The starting design is a 71-residue minibinder against a DUF4262 domain-containing protein.

Target sequence: MCNGCISVPDIKKKIARHGWAVTAVAGSGHEHPDFAYTTGLTERSLPELIVYGLPLHLSGSLLNDMASQMVAGFGLTSGIVIHSASGEEPDIVVIQVVTTSDMVVTDALYTNFTALQLVWPDLDGHFPWEPQYSICEHQQPLMGVGWV

Starting binder: MLSEEERKEIRRRASLLLVKLIGVDPGDPEKRARVRREAEEFLGRNPELREEFWSRYDFQRERMIILGEED

This is the structural model for those sequences.
């Protein structure tokens, strides 16, 4: 069996078994952040999810948690702020994705789909559209228009 | 003139070949060459997609990981 191979049939099996698959892409230096996104929520008439700039294991956990909640009936729309129930994690803002070209696996499976980006703040609680935002633009690019 | 739906399907097929090429076993260079040739033939028929295809490939090859419950 090929270790580390990627196969569309295997991805489709994951979607059938688990409801969705998560693809992670390692970044390269200052120009390309780490990112991760879902494939398969489209089959349930739900938007796919994408997140940039977090360590890939955290991205995977966040995407799985949010996808599970959406499948269970919690509606995510652009402009929603997601609050940590414990207060230990930062708020997340949801925006509508306009540019899906980074979501290669999802592009391969669906001719039409929608996506939401989960946007996280810097250490001071500022988001990329705020003037005090302290993180490099390339670390968390916005794939749509910010809305708060 | 192609409909917007037909153009989207052509782009999906390009992305499918891109995933296939990215996913080839590193220990199987002959399969990689065959899939690359298939992609180049497709891009010959759809030259407007060529620049984006290779840009996405160059960025994401060897960087893509499919996560799952087993991971």
């Amino acid at each position: 069996m090929c270790n580390g191979c990627i196969s569309v049939p295997d991805i489709k099996k994951k979607i059938a078994r688990h409801g969705w698959a998560v693809t992670a892409v390692a970044g390269s230096g200052h120009e390309h952040p780490d990112f991760a996104y879902t494939t398969g929520l489209t089959e349930r008439s739900l938007p796919e999810l994408i997140v940039y700039g977090l360590p890939l294991h955290l991205s995977g956990s966040l995407l799985n948690d949010m996808a599970s909640q959406m499948v269970a009936g919690f509606g995510l729309t652009s402009g929603i702020v997601i609050h940590s129930a414990s207060g230990e994690e930062p708020d997340i803002v949801v925006i509508q994705v306009v540019t899906t070209s980074d979501m290669v696996v999802t592009d391969a499976l669906y001719t039409n789909f929608t996506a939401l980006q989960l946007v996280w703040p810097d250490l001071d609680g500022h988001f990329p559209w705020e003037p005090q935002y302290s993180i490099c633009e390339h670390q968390q690019p916005l794939m749509g228009v910010g809305w708060v | 003139m192609l409909s917007e739906e037909e153009r989207k399907e052509i782009r999906r097929r390009a992305s499918l070949l891109l995933v296939k090429l990215i996913g080839v076993d590193p220990g199987d260079p002959e399969k990689r060459a065959r899939v690359r040739r298939e992609a180049e033939e497709f891009l010959g028929r759809n030259p407007e997609l060529r620049e984006e295809f290779w840009s996405r490939y160059d960025f994401q090859r060897e960087r893509m990981i499919i996560l799952g419950e087993e991971d």

The binder's first helix lies across the target helix carrying V104, D107 and A108, and also reaches target V8. Its third helix meets target V25, H32 and S101, while a short strand and its flanking loops pair with the target backbone from V22 to A26. All structures and binding outcomes here are computed predictions, not measurements. Each mutant is made from the best design so far, called the parent.

## Mutant 1

The edits are R12Y, V19I, Q60N and L67V. In the first helix, R12 hydrogen-bonds to the target's A108 backbone, and V19 touches target V8, V104 and V105. Third-helix Q60 meets target V25 and D102, and L67, just past the strand, rests on target V22 and A24. Computed against the parent, the set is strongly negative for binding. No reliable pose emerges, so contacts cannot single out a cause.

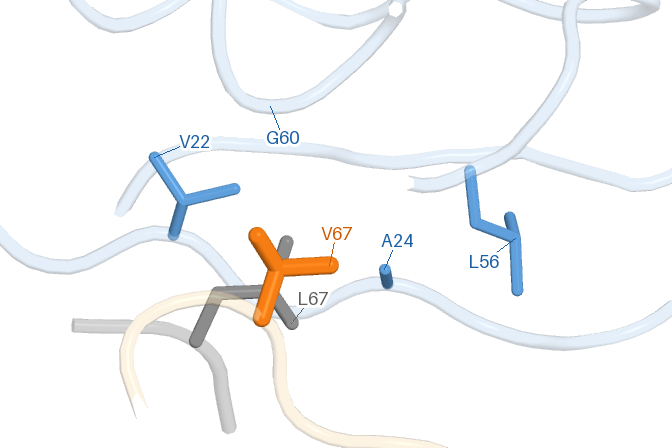
L67V beside target V22, A24, L56 and G60, with the old side chain gray, the new one orange and target residues blue. Only one of the repeated predictions is pictured each time, with dashes for its possible hydrogen bonds; a bond that most other predictions lack is treated as absent in the text.

## Mutant 2

R56Y replaces a third-helix arginine that bonds to the target's S101 backbone and forms a salt bridge with its D107. R63A shortens a loop residue lying along target A26 to S28. Bearing both, the binder is predicted to bind much less strongly. Y56 bonds to target S101 and D102 without the salt bridge, A63 keeps only target A26, and the first helix loses target V8. Either edit could be responsible.

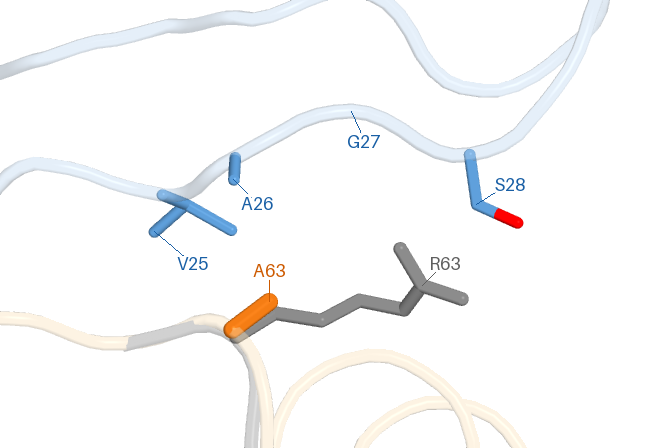
R63A beside target V25, A26, G27 and S28.

## Mutant 3

R12W changes the arginine lying on target A108, Y110 and T111, and D25T a loop residue touching target C2 and C5. The predicted outcome is a large loss against the parent. The complex cannot be modelled with confidence; a rigid indole may fit poorly where a flexible arginine reaches the backbone.

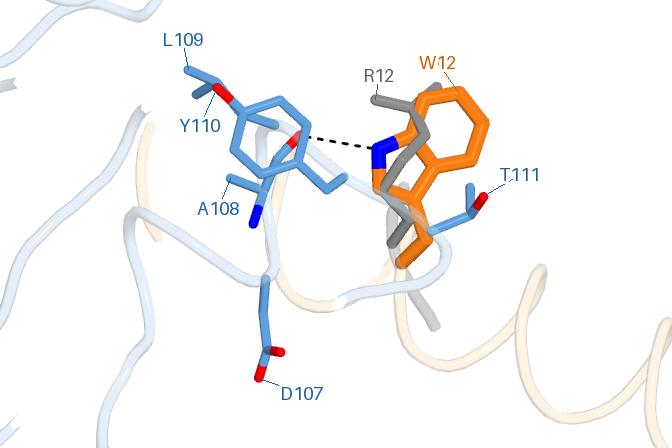
R12W beside target residues D107 to T111.

## Mutant 4

This mutant combines S15A, I22V, R61K and I65V. In the first helix, S15 sits on target D107 and A108, and I22 grazes target I6. R61 has no steady partner, and strand residue I65 pairs with the target's A24 backbone. The computed effect on binding is detrimental. The new residues keep the same contacts, leaving the loss unexplained.

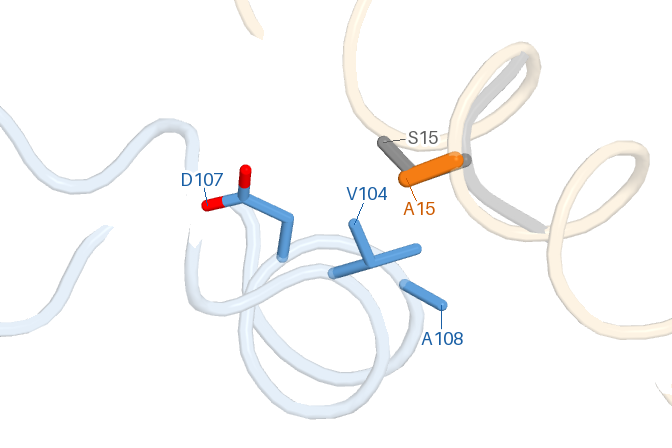
S15A beside target V104, D107 and A108.

## Mutant 5

R56E reverses the charge facing target D107, and I65V trims the strand residue paired with target A24. In the prediction, the pair underperforms the parent by a wide margin. There is no dependable pose to inspect, but repulsion between binder E56 and target D107 is a plausible cause.

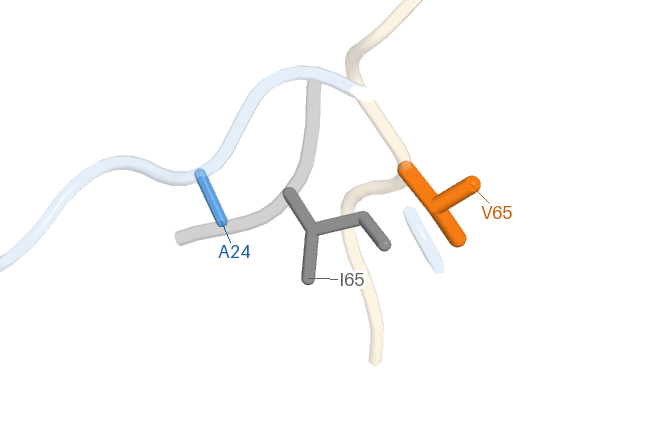
I65V beside target A24, with the mutant laid onto the parent's pose.

## Mutant 6

M64I alters a strand residue nestled among target I6, T23 and V105, and L67I the leucine on target V22 and A24. Computed binding falls far below the parent's. I64 retains only target I6, and I67 keeps its packing but loses a backbone hydrogen bond to target K14. Isoleucine, shorter and branched near the backbone, probably cannot match methionine's reach.

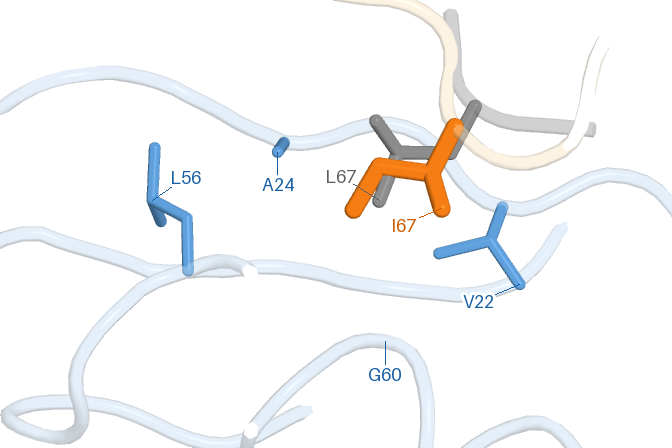
L67I beside target V22, A24, L56 and G60.

## Mutant 7

K8L replaces a first-helix lysine that hydrogen-bonds to target N112, and L67F enlarges the residue over target V22 and A24. With these edits, the binder is expected to bind far more weakly. L8 touches target T111 instead, F67 adds target L56 and G60, and binder V19 loses target V8. The added packing apparently cannot offset the lost contacts, or the ring itself is too bulky.

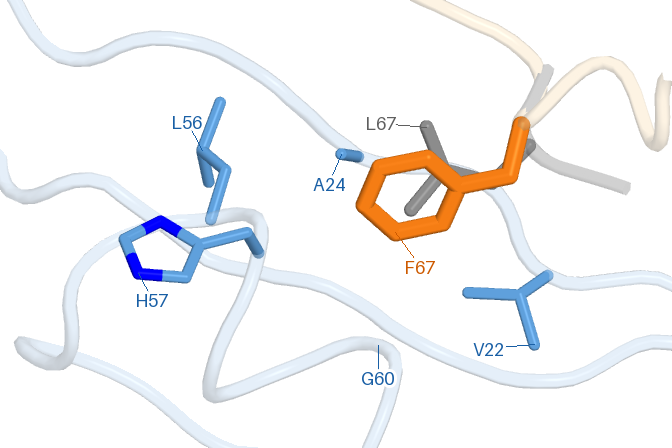
L67F beside target V22, A24, L56, H57 and G60.

## Mutant 8

The edits are I22V, F59Y, Q60M and E70D. Third-helix F59 lies against target H32 and F35, while Q60 touches target V25 and bonds to the target's D102 backbone; I22 and E70 make little or no contact. Relative to the parent, the modelled outcome is a loss. Y59 keeps both partners, and M60 rests on target D102 and V104 without the hydrogen bond. Bonds to the target backbone at I6 and G27 also disappear, which may contribute.

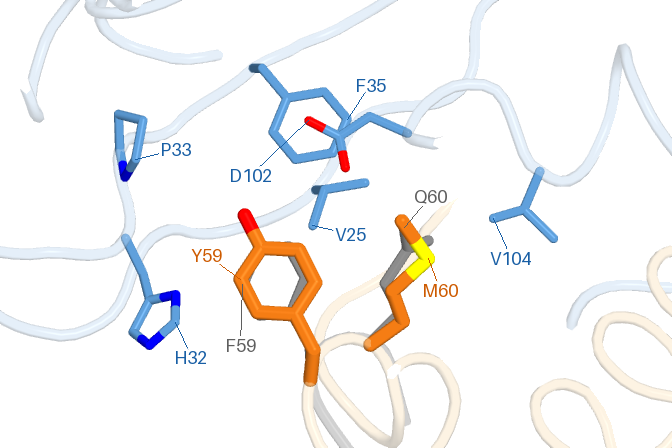
F59Y and Q60M beside target V25, H32, F35, D102 and V104.

## Mutant 9

L16A shrinks a first-helix residue touching target V8 and A108, and R56K changes the partner of target S101 and D107. The predicted effect on binding is favorable, and this mutant becomes the parent. A16 only brushes target A108. K56 keeps the bond to the target's S101 backbone but not the salt bridge, which therefore looks dispensable. Binder F59 trades target F35 for V25, and binder R63 gains a bond to the target's A26 backbone. The smaller side chains may let the binder settle differently, though neither edit is tested alone.

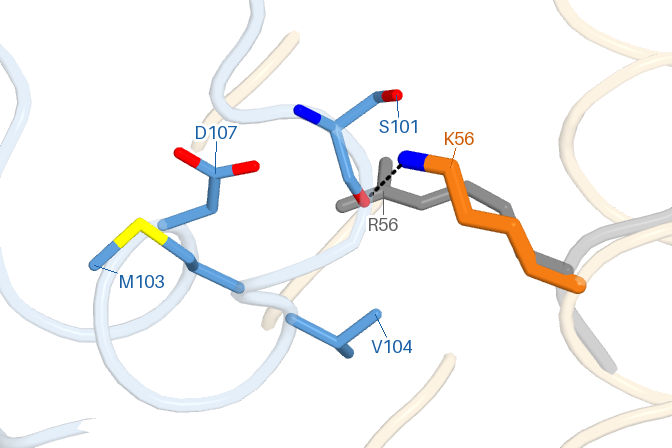
R56K beside target S101, M103, V104 and D107.

## Mutant 10

K20D changes a first-helix residue with no steady contact, and G68D a tail residue grazing target K14. In predicted binding, the pair roughly matches the parent, which stays. D20 skims target S7 and V8, and D68 still only grazes target K14, so both probably lie too far out to matter much.

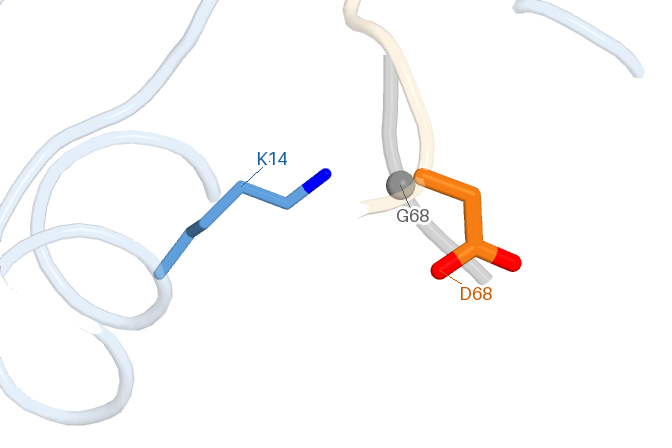
G68D beside target K14.

## Mutant 11

E9D, R12G, S15Y and G23R all fall in the first helix. E9 bonds to target T111, R12 spans target A108 to T111, S15 sits on target D107 and A108, and G23 skims target C5 and I6. The computed comparison with the parent is strongly negative, and no trustworthy pose results. Glycine removes the arginine's contacts and can destabilize a helix, while the two enlarged residues may crowd the target.

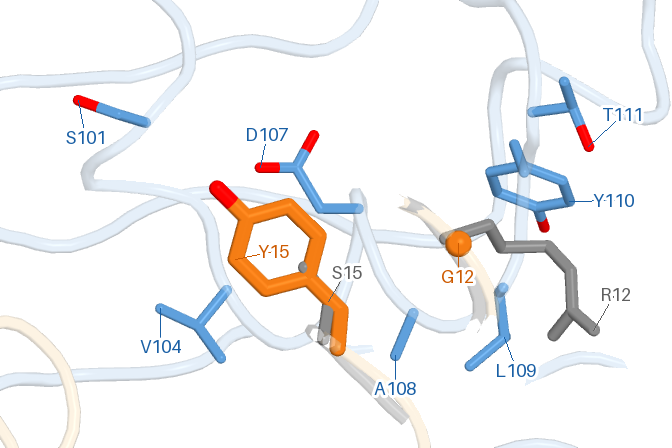
R12G and S15Y beside target V104 and D107 to T111, with the mutant laid onto the parent's pose.

## Mutant 12

The edits are I22F, G23N, D25T and F59H. The first three sit near target C2, C5 and I6, while F59 covers target V25 and H32. Bearing this set, the binder is predicted to bind much less strongly. F22 reaches target V104 and N23 bonds to the target's I6 backbone, but T25 loses contact, and H59 bonds to target H32 while giving up V25. Binder V19 also leaves target V8 and V105, suggesting that new polar contacts poorly replace hydrophobic packing here.

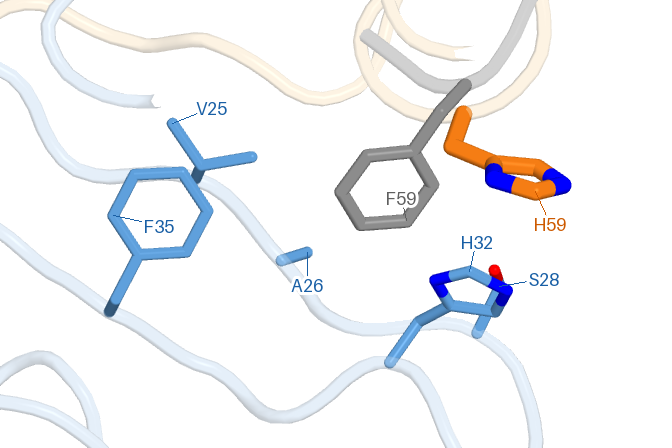
F59H beside target V25, A26, S28, H32 and F35.

## Mutant 13

This mutant combines S15A, Q60L, I65V and G68D. In the parent, S15 touches target D107 and A108, Q60 touches target V25, I65 pairs with target A24, and G68 grazes target K14. The predicted outcome is a gain, and all four edits pass into the new parent.

L60 spans target V25 and V104, V65 adds packing on target A24, and A15 and D68 keep their predecessors' contacts. Binder K56 and M64 gain target V104 and V25, respectively. Leucine between two valines is an attractive explanation, since the other edits appear earlier in sets that bring no gain, but no mutant isolates it.

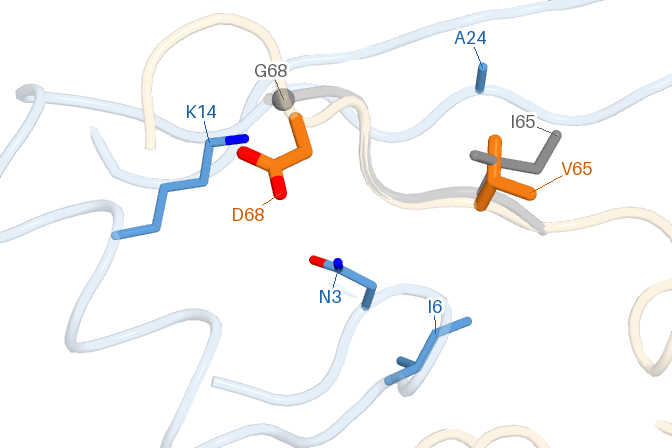
I65V and G68D beside target N3, I6, K14 and A24.

## Mutant 14

The edits are G23A, F59L, I66R and E70K. Strand residue I66 sits among target I6, I11 and T23, and F59 covers target V25 and H32; G23 and E70 skim target I6 and H18, respectively. The computed effect is severely detrimental. R66 turns toward target C5 and D10, L59 loses target V25, A23 touches target I6 and S7, and K70 has no steady partner. Vacating a largely hydrophobic patch at binder position 66 is probably part of the cost.

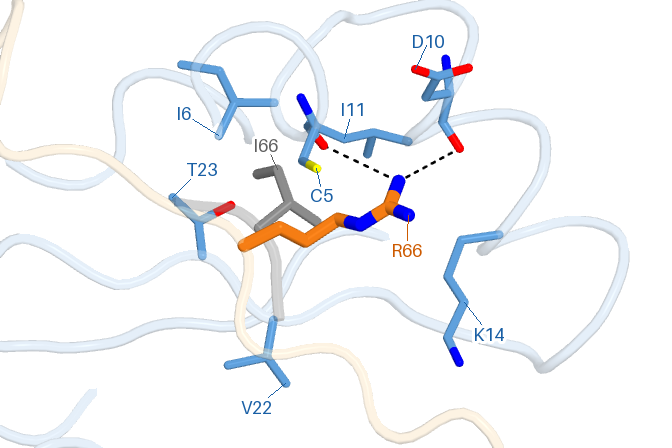
I66R beside target C5, I6, D10, I11 and T23.

## Mutant 15

R12E reverses the charge lying on target A108, Y110 and T111, and L18F enlarges a first-helix residue on target V104. As modelled, the pair greatly underperforms the parent. E12 holds only target T111; F18 stays on target V104, but binder K56 and L60 lose it. Glutamate likely suits the backbone carbonyls at the target helix's end poorly, and phenylalanine may displace its neighbors.

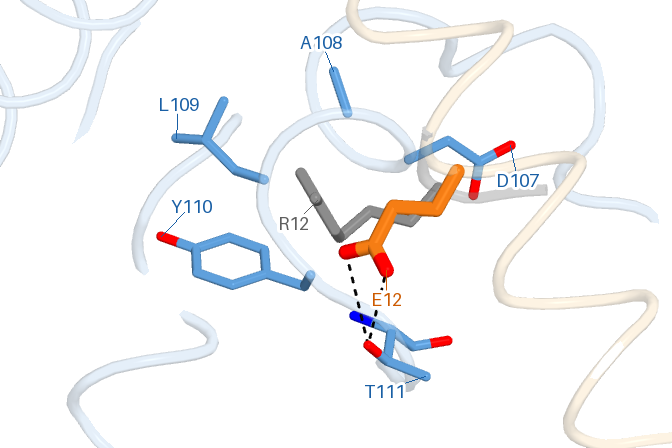
R12E beside target residues D107 to T111.

## Mutant 16

K8L and R12L replace the hydrogen-bond donors to target N112 and A108. F59V shrinks the residue on target V25 and H32, and E70D shortens one near target H18. Computed against the parent, the set is strongly negative for binding. The pose is uncertain, but leucine side chains cannot supply either hydrogen bond, a likely contributor.

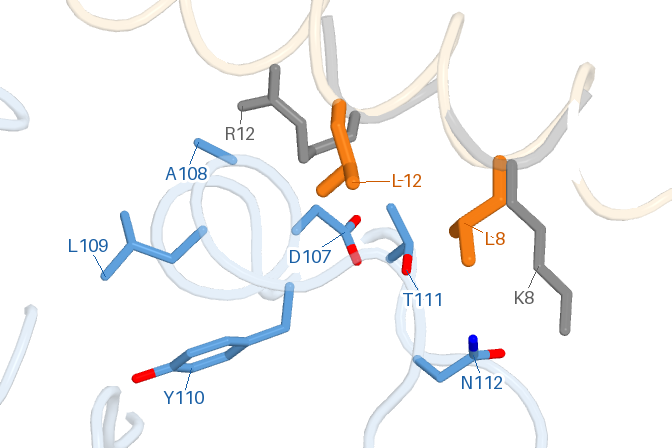
R12L and K8L beside target D107 to N112, with the mutant laid onto the parent's pose.

## Mutant 17

V24A changes a loop residue without steady contact, and D71N the terminal residue, which brushes target H18. With both, the binder is predicted to bind about as strongly as before, and the parent is kept. Neither new residue steadily touches the target, consistent with peripheral positions.

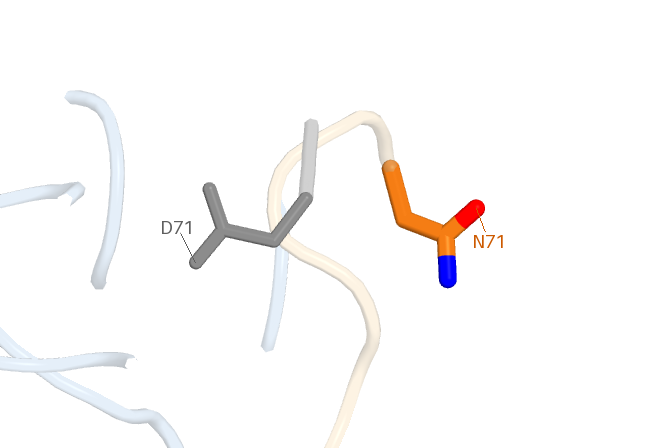
D71N, with the parent laid onto the mutant's pose and no target residue close enough to draw.

## The resulting design

The best design is mutant 13, carrying S15A, L16A, R56K, Q60L, I65V and G68D. It is predicted to bind better than the start, with a confidently modelled interface.

Final binder: MLSEEERKEIRRRAAALLVKLIGVDPGDPEKRARVRREAEEFLGRNPELREEFWSKYDFLRERMVILDEED

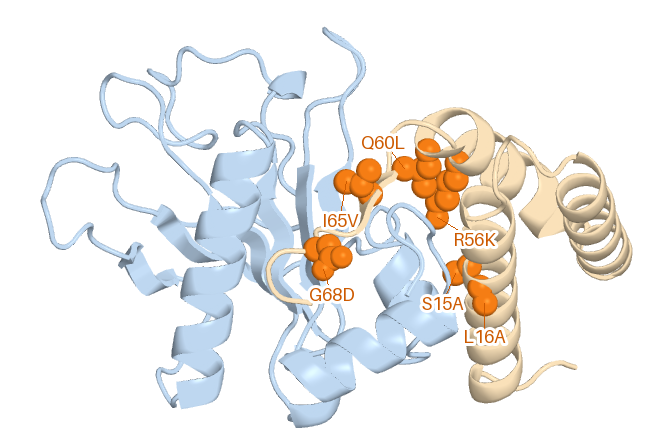
The whole final complex, with the target pale blue, the binder pale orange and side chains that differ from the start as orange spheres.

## What the target wants

Every mutant carries several edits, so preferences at single positions are inferences. The predictions favor a binder strand paired with target V22 to A26 and lined with hydrophobic side chains: a long M64 reaching target T23 and V105, I66 against target I6 and I11, and L67 over target V22 and A24. They also favor nonpolar cover for target V25 and V104, supplied by binder L18, V19, F59 and L60, with small residues at binder positions 15 and 16.

Around this core, the predictions favor long, positively charged hydrogen-bond donors: K8 to target N112, R12 to the target's A108 backbone, and K56 to its S101 backbone. Every set that replaces binder R12, F59 or L67 fares worse, whereas the edits tried at binder positions 20, 24, 68 and 71 appear tolerated. The predictions argue against acidic residues at binder positions 12 and 56, arginine at 66, and extra bulk on the first helix's contact face.